# Reading a nanobody interface with a ferredoxin

The starting design is a 125-residue nanobody that sets its CDR2 and CDR3 loops against a 2Fe-2S ferredoxin from Myxococcota. Every structure and binding outcome here is computed, and none comes from measurement.

Target sequence: MAIVRFKGYGETEVPVGSSILQAAQKIDAPEGYACGGVCACSTCHVYVTKGAELLRGQEEDEEDILDKAFDVRHNSRLGCQSTIEKDGEIEVEITRESLEAFENEHPEHRGKYTKRPVPNAESR

Starting binder: EVQLVESGGGVVQPGGSLRLSCAASGFTLSKKTMYWYRQAAGIERELIASILKNGVPWYVDSVKGRFTISRDNSENTMYLQMNSLRAEDTGLYYCAKKIDSKYYFPPPPGAEFYWGQGTLVTVSS

Predicted complex (target, then binder):
């Protein structure tokens, strides 16, 4: 079992073999998944802030999709491709791109998970 | 088939500058995440800079603001501009491309790369 913590949205425990996207869906954290998690879009884009070594390594198809993502950083991952391979603690930050995609797909959740004052240095 | 050739190393006084080059063959450099590592005596290779396919750079804190990674896609060449050099920057500098395998960032200690032969940078007063 691994603990996955979504900054500002809570945490959950999932078995090894689960993806970061599956962990988000378990607690209704607002990670987008417009392509259904098949590595065809960047809407499951997250930043991995802790425990990157516990995840499946990034493959070339994920890298190609991330090349098209908004505000890509070196710790950018596609949550659907980020399969947990080891027990431990993983922390992720849901990107603005992913949150916006989630809210567009799930308007009934708008406002429940979107925190106006996100503790993020980028807007300051 | 994949080959990486570093050049531009040398001896420089503290505060000086050097520009390292990494000429690539056997692949298109702009289509891959590329890395600069350095190795000081008695220390394992250290990742110091990286550039994503889309051109986004990353630097380790000890070189941030002093080193600049860049590339020239028409020459299939990557560069490392090193300014304000310090004695602790002395070492063998490598450019690297990951072998087609799974990695995360930063690459783990056991990650496999294609390496160049390295170029020596000596910063001495």
């Amino acid at each position: 079992m691994a603990i996955v913590r979504f900054k500002g949205y809570g945490e959950t425990e999932v078995p090894v073999g689960s993806s970061i996207l599956q962990a988000a869906q378990k607690i209704d954290a607002p990670e987008g998944y417009a392509c259904g998690g098949v590595c065809a879009c960047s809407t499951c884009h997250v930043y991995v802030t802790k425990g990157a070594e516990l995840l499946r390594g990034q493959e070339e198809d994920e890298e190609d999709i991330l090349d098209k993502a908004f505000d890509v950083r070196h710790n950018s991952r596609l949550g659907c491709q980020s399969t947990i391979e080891k027990d431990g603690e993983i922390e992720v930050e849901i990107t603005r791109e992913s949150l916006e995609a989630f809210e567009n797909e799930h308007p009934e959740h708008r406002g429940k998970y979107t925190k106006r004052p996100v503790p993020n240095a980028e807007s300051r | 088939e994949v080959q990486l050739v570093e050049s531009g190393g040398g001896v420089v006084q503290p505060g000086g500058s050097l520009r390292l080059s990494c000429a690539a063959s056997g692949f298109t450099l702009s289509k891959k995440t590329m890395y600069w590592y350095r190795q000081a005596a008695g220390i394992e290779r250290e990742l110091i800079a990286s550039i994503l396919k889309n051109g986004v750079p990353w630097y380790v804190d000890s070189v941030k603001g002093r080193f600049t990674i860049s590339r020239d896609n028409s020459e299939n060449t990557m560069y490392l501009q090193m300014n304000s050099l310090r004695a602790e920057d002395t070492g063998l500098y490598y450019c690297a491309k990951k072998i087609d395998s799974k990695y995360y960032f930063p690459p783990p200690p056991g990650a496999e790369f294609y390496w160049g032969q390295g170029t020596l940078v000596t910063v001495s007063s």

Numbering runs sequentially along each chain and follows no antibody scheme. Substitutions always belong to the binder.

Binder S50 hydrogen-bonds to target H74, while binder L52, W58 and F105 rest against the same histidine. Binder K53, K98 and K102 form salt bridges with target D64, E63 and E59, respectively. The backbone of binder Y103 hydrogen-bonds to that of target Q58.

## Round 1: T33Y+W58S

Does the T33Y+W58S variant lose predicted affinity for the target?

Result: Yes, a large loss is predicted. Binder T33 has no lasting contact, whereas W58 lies against target H74. The variant cannot be placed reliably. Losing the broad tryptophan ring is a plausible cause, though the added tyrosine may also interfere.

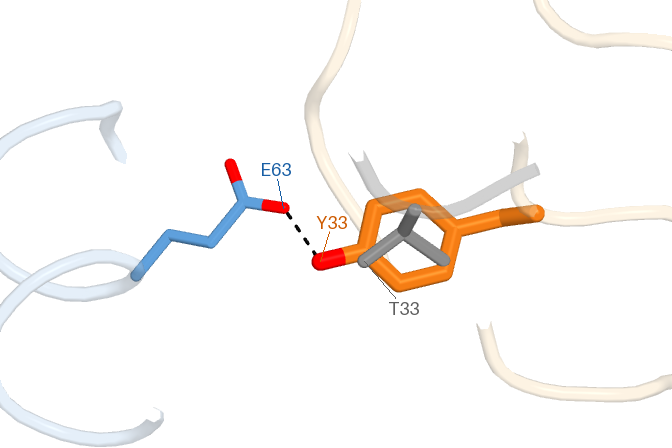
T33Y near target E63, with the old side chain gray, the new one orange and the target blue. Here and below, any dashes link polar atoms that lie close in one sampled model; a bond that most other predictions lack is treated as absent in the text.

## Round 2: S101E+F105L

A colleague expects S101E+F105L to bind more poorly than the starting design. Does the prediction agree?

Result: Yes, modelled binding is much poorer. Binder S101 only grazes target Q58, while F105 meets target H74. No dependable arrangement emerges afterward. Leucine may cover the histidine less well, and glutamate may be repelled by the acidic surface.

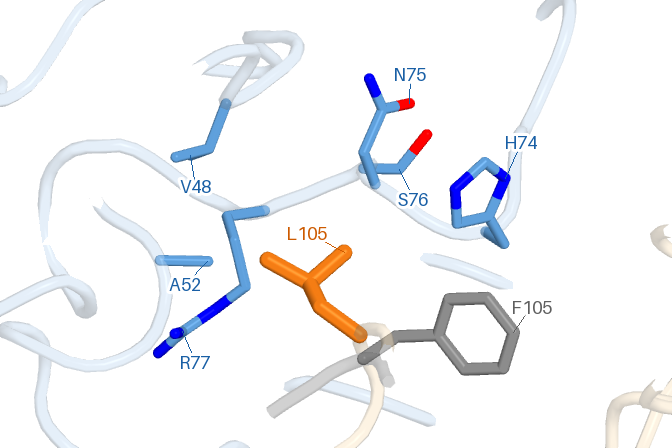
F105L with target H74, N75, S76 and R77.

## Round 3: S50A+F105M

After S50A+F105M, is the binder expected to bind more or less avidly?

Result: Far less avidly, the prediction suggests. Both original residues contact target H74, and the variant's position is uncertain. Alanine lacks serine's hydrogen-bonding hydroxyl and methionine lacks a flat ring, so either could be responsible.

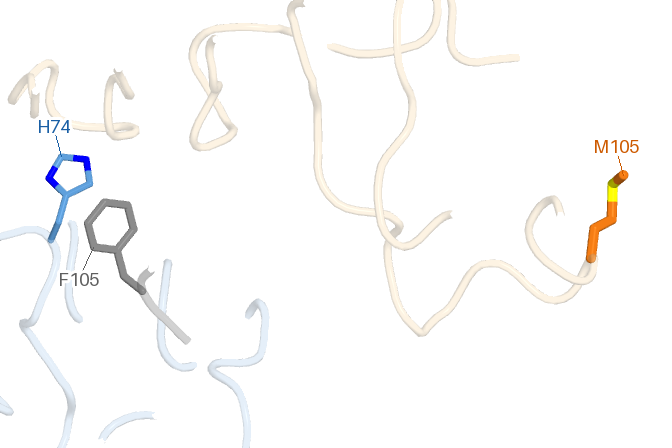
F105M overlaid on the earlier pose, beside target H74.

## Round 4: T33P+Y104R

Is predicted binding lower or higher after T33P+Y104R?

Result: Much lower, as computed. Binder T33 has no steady partner and Y104 merely brushes target L55 and G57, so contacts do not explain why the variant finds no clear placement. Proline might disturb the binder's backbone.

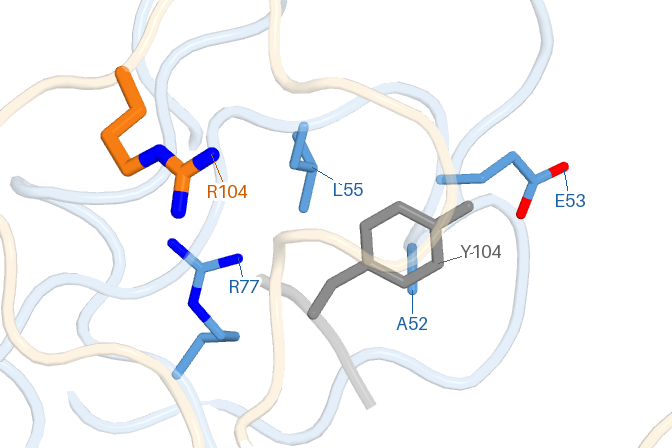
Y104R overlaid on the earlier pose, near target A52, E53, L55 and R77.

## Round 5: K32Y+L52F

If K32Y+L52F were made, would you expect a stronger or weaker binder?

Result: A far weaker one is predicted. Binder K32 makes no sustained contact, while L52 sits against target H74. The new contacts cannot be trusted, but phenylalanine may be too bulky beside the histidine.

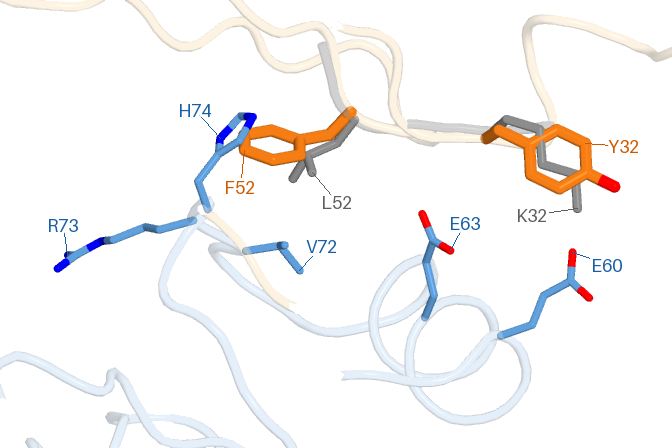
K32Y+L52F overlaid on the earlier pose, with target E60, E63, R73 and H74.

## Round 6: I51P+Y104F

Is I51P+Y104F modelled as a weaker or stronger partner for the target?

Result: Much weaker, by prediction. Binder I51 hardly reaches target H74, and Y104 skims target L55 and G57. Such light contacts say little about why the variant lacks a convincing fit. Proline could distort the start of CDR2.

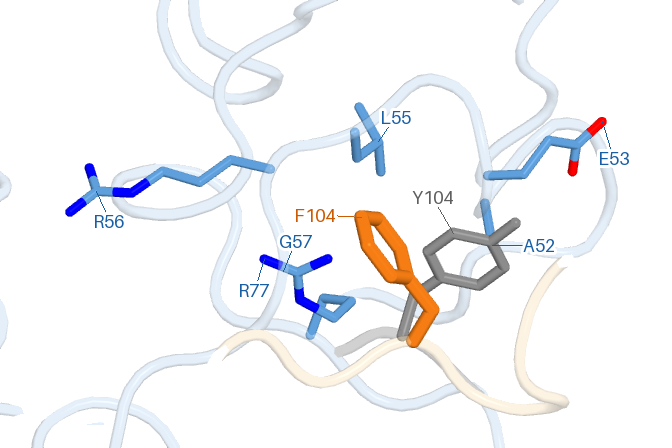
Y104F near target L55, R56 and G57.

## Round 7: K102A+Y103V

Does K102A+Y103V cost the binder predicted affinity?

Result: Yes, computed affinity falls. Alanine cannot keep binder K102's salt bridge to target E59. Valine could in principle retain Y103's backbone bond to target Q58, but the modelled complex is too uncertain to tell.

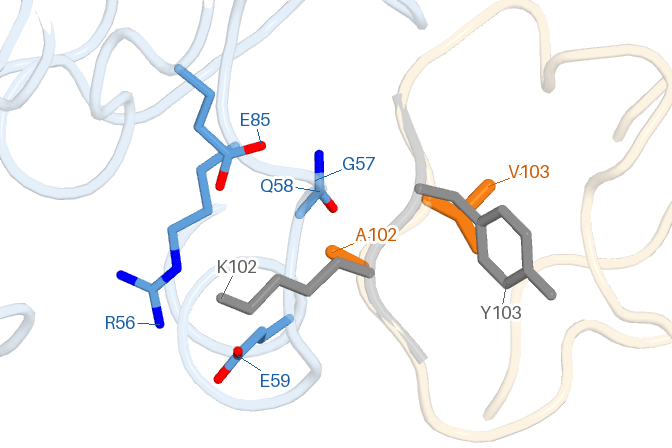
K102A+Y103V overlaid on the earlier pose, with target Q58, E59 and E85.

## Round 8: K53R+K102Y

Your colleague suspects that K53R+K102Y weakens predicted binding. Would you agree?

Result: No, predicted binding is comparable. Binder R53 forms salt bridges with target E63, D64 and D67, where lysine bridges only to D64. Binder Y102 replaces the salt bridge to target E59 with a hydrogen bond. Gain and loss may cancel, and the starting design stays.

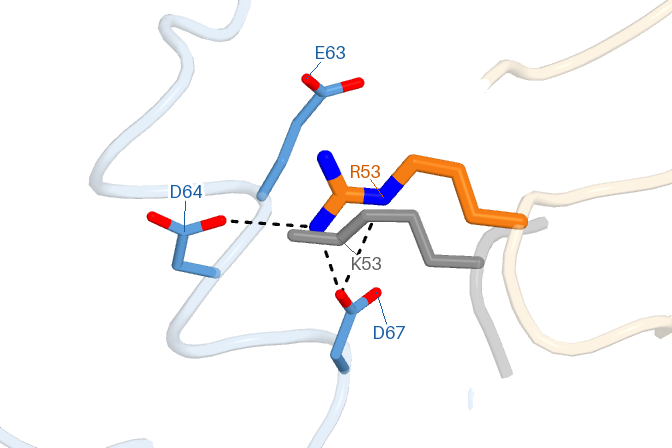
K53R with target E63, D64 and D67.

## Round 9: L52D+N54R

After L52D+N54R, is modelled binding more or less avid?

Result: Far less avid, according to the prediction. Binder L52 touches target H74, and N54 only skirts target D67 and V72. The variant has no reliable placement. Aspartate plausibly hurts by replacing a nonpolar contact with negative charge, though arginine may contribute.

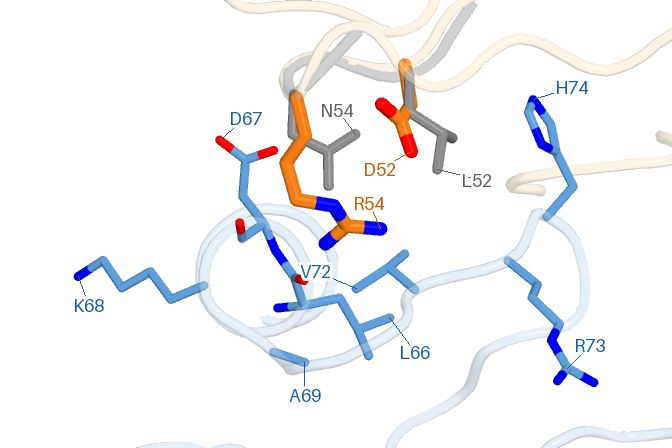
L52D+N54R overlaid on the earlier pose, with target D67, V72 and H74.

## Round 10: K32R+K53R

Is computed binding lower or higher after K32R+K53R?

Result: Neither, it is predicted to be essentially the same. Binder position 32 remains without a steady contact. R53 again adds salt bridges to target E63 and D67, a reminder that extra charge pairs need not improve a design. Neither substitution is kept.

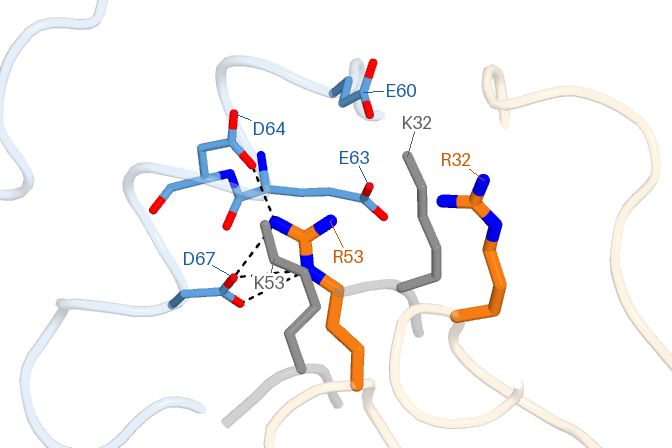
K32R+K53R with target E60, E63, D64 and D67.

## Round 11: Y103R+F105W

Would you expect Y103R+F105W to make a stronger or weaker binder?

Result: Stronger, as predicted. Binder R103 keeps the backbone bond to target Q58 and adds hydrogen bonds to Q58 and the backbone of target H74. Binder W105 extends phenylalanine's contact with H74 to target N75.

Arginine's long reach and tryptophan's larger ring both seem to suit the site, although their contributions cannot be separated. This becomes the best design so far.

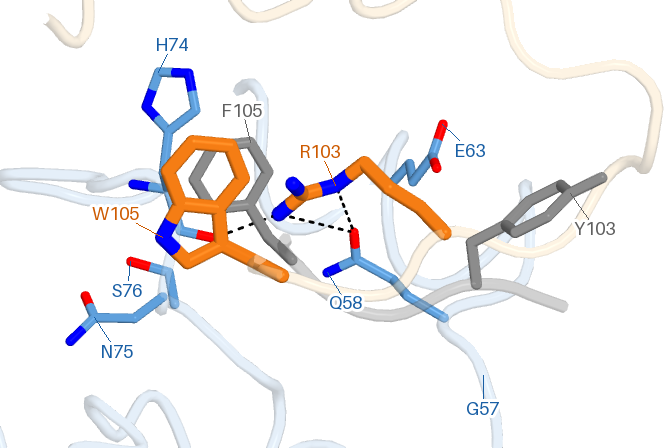
Y103R+F105W with target Q58, E63, H74 and N75.

## Round 12: S50T+W58S

Is S50T+W58S a weaker or stronger predicted partner than the best design so far?

Result: Far weaker, as modelled. Binder S50 and W58 both engage target H74, and no trustworthy complex follows their replacement. W58S also features in round 1, which suggests that the ring matters, but it is never tested alone.

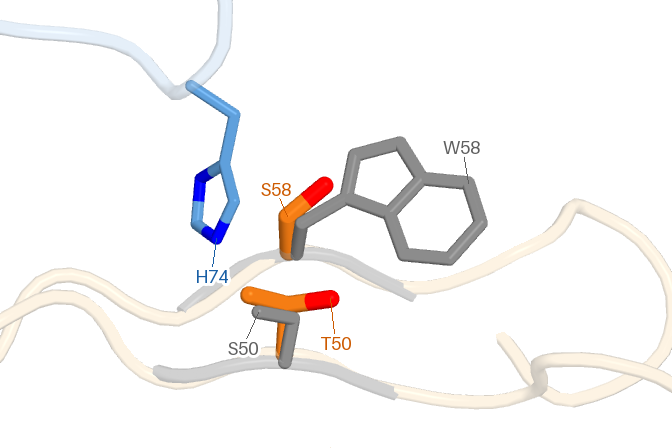
S50T+W58S overlaid on the earlier pose, around target H74.

## Round 13: K53R+K102Y

Does K53R+K102Y lower predicted affinity when made on the best design so far?

Result: Yes, the computed loss is large. Beforehand, binder K53 bridges to target D64 and D67, and K102 lies along target G57 and E59. Afterward, the placement is unresolved. The same pair is neutral in round 8, so its effect appears to depend on binder R103 and W105, in a way the contacts do not reveal.

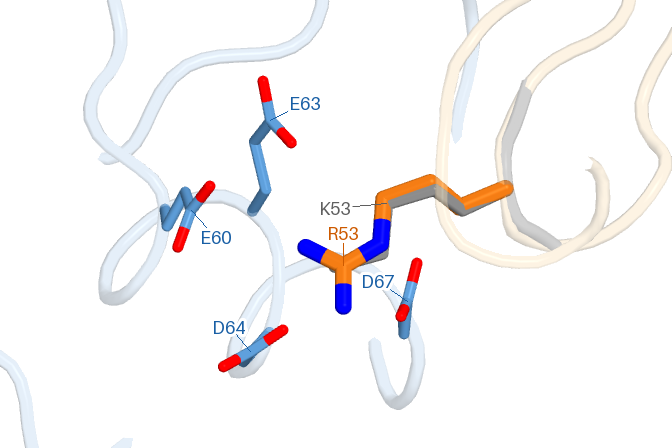
K53R overlaid on the earlier pose, with target E60, E63, D64 and D67.

## Round 14: S101K+K102R

A colleague expects poorer binding from S101K+K102R. Does the computation bear that out?

Result: No, it predicts stronger binding. Binder K101, like serine, only brushes target Q58, E59 and E60. Binder R102 widens lysine's contact to span target R56 through E59 and forms salt bridges with target E59 and E85. These attractions may outweigh the nearby positive charge of R56. Both substitutions are carried forward.

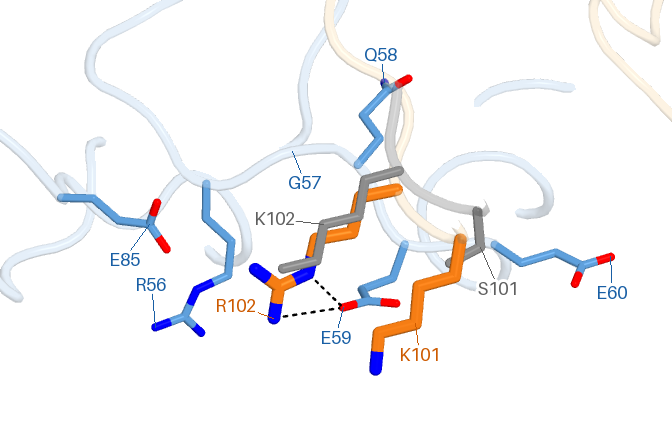
S101K+K102R with target R56, Q58, E59, E60 and E85.

## Round 15: L52T+Y104Q

After L52T+Y104Q, should we expect more or less avid binding?

Result: Much less avid, the prediction indicates. Binder L52 leans on target H74, and Y104 now rests on target G57. The variant has no well-defined fit, perhaps because smaller, more polar side chains cover these spots poorly.

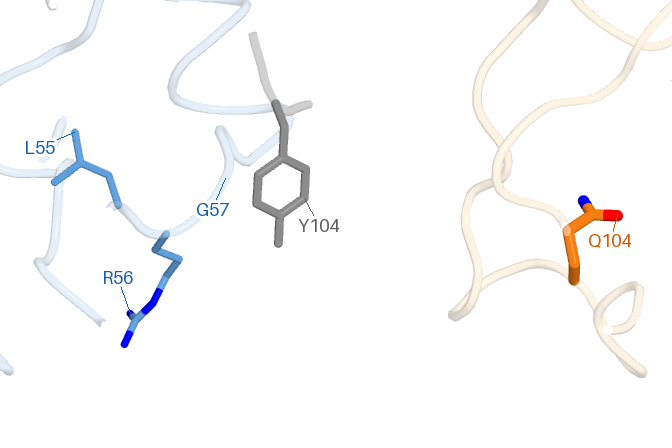
Y104Q overlaid on the earlier pose, beside target L55, R56 and G57.

## Round 16: I51N+R103E

Is modelled binding lower or higher after I51N+R103E?

Result: Far lower, by prediction. Binder I51 scarcely meets the target, whereas R103 hydrogen-bonds to target Q58 and H74 and by now also bridges to target E63. The variant cannot be positioned with confidence. Glutamate would plausibly repel E63, while asparagine might unsettle the fold.

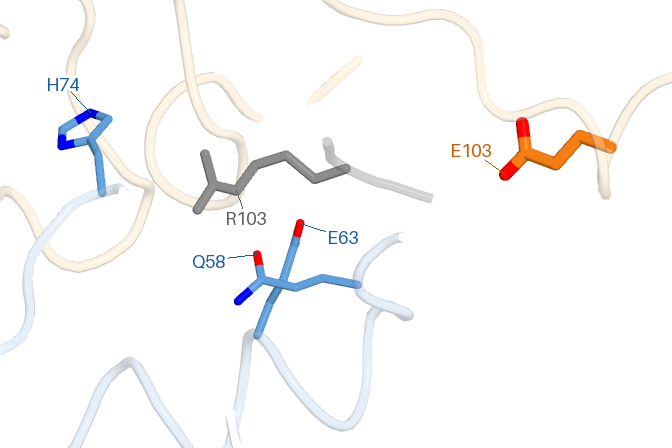
R103E overlaid on the earlier pose, with target Q58, E63 and H74.

## Round 17: K53R+N54I

If K53R+N54I were made, would you predict a stronger or weaker binder?

Result: A stronger one is computed. Binder R53 extends lysine's salt bridging from target D64 to E63 and D67, and hydrogen-bonds to the E63 backbone. Binder I54 loses asparagine's backbone hydrogen bond to D67 but lies against both D67 and target V72. Binder R103 gives up its close packing with E63.

Since earlier pairs containing K53R bring no gain, the nonpolar isoleucine or the changed surroundings may make the difference. Both substitutions are kept.

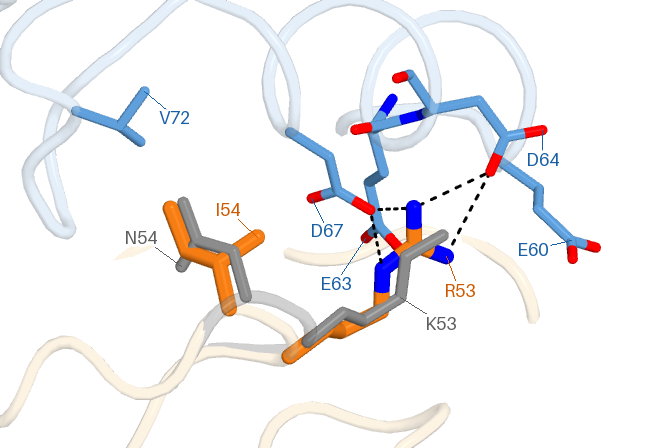
K53R+N54I with target E63, D64, D67 and V72.

## Round 18: R102K+W105F

Is R102K+W105F expected to be a weaker or stronger partner?

Result: Weaker, the prediction suggests. Binder K102 keeps the salt bridge to target E59 but loses contact with target R56 and Q58. Binder F105 still meets target H74 but no longer N75. With charge unchanged, reduced coverage is the likely explanation. Neither reversal is kept.

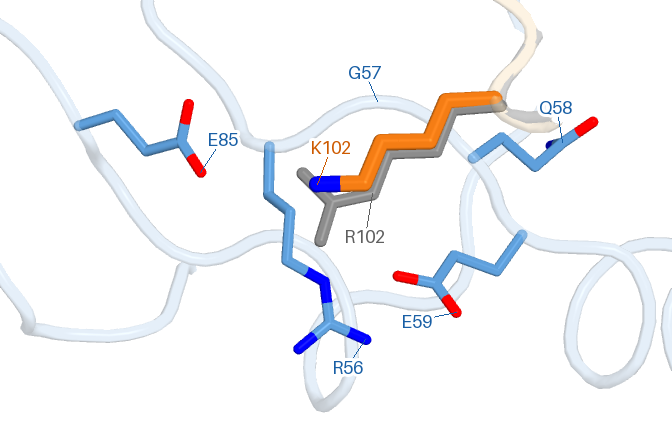
R102K with target R56, Q58, E59 and E85.

## The final design and what the target favors

The best design overall comes from round 17 and carries K53R+N54I+S101K+K102R+Y103R+F105W. It is predicted to bind far better than the start, with a confidently modelled interface.

Final binder: EVQLVESGGGVVQPGGSLRLSCAASGFTLSKKTMYWYRQAAGIERELIASILRIGVPWYVDSVKGRFTISRDNSENTMYLQMNSLRAEDTGLYYCAKKIDKRRYWPPPPGAEFYWGQGTLVTVSS

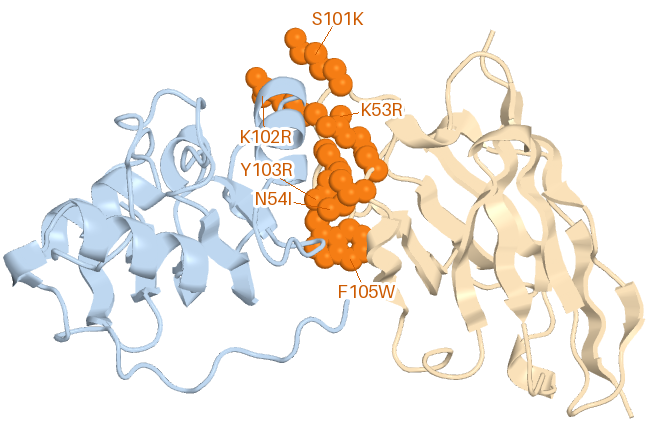
The final complex, with the target pale blue, the binder pale orange and side chains that differ from the start as orange spheres.

Because substitutions always come in pairs, preferences at single positions remain inferences. Around target H74, the predictions favor a small hydrogen-bonding serine at binder position 50, leucine at 52 and broad tryptophan rings at 58 and 105. They also favor nonpolar isoleucine at binder position 54, against target V72, and retaining binder Y104 against target G57.

Along the acidic surface, they favor arginines at binder positions 53, 102 and 103, which together reach target E59, E63, D64 and D67 while preserving the backbone bond to target Q58. They disfavor pairs that introduce acidic residues or prolines, shrink the aromatic rings, or replace binder S50 or L52.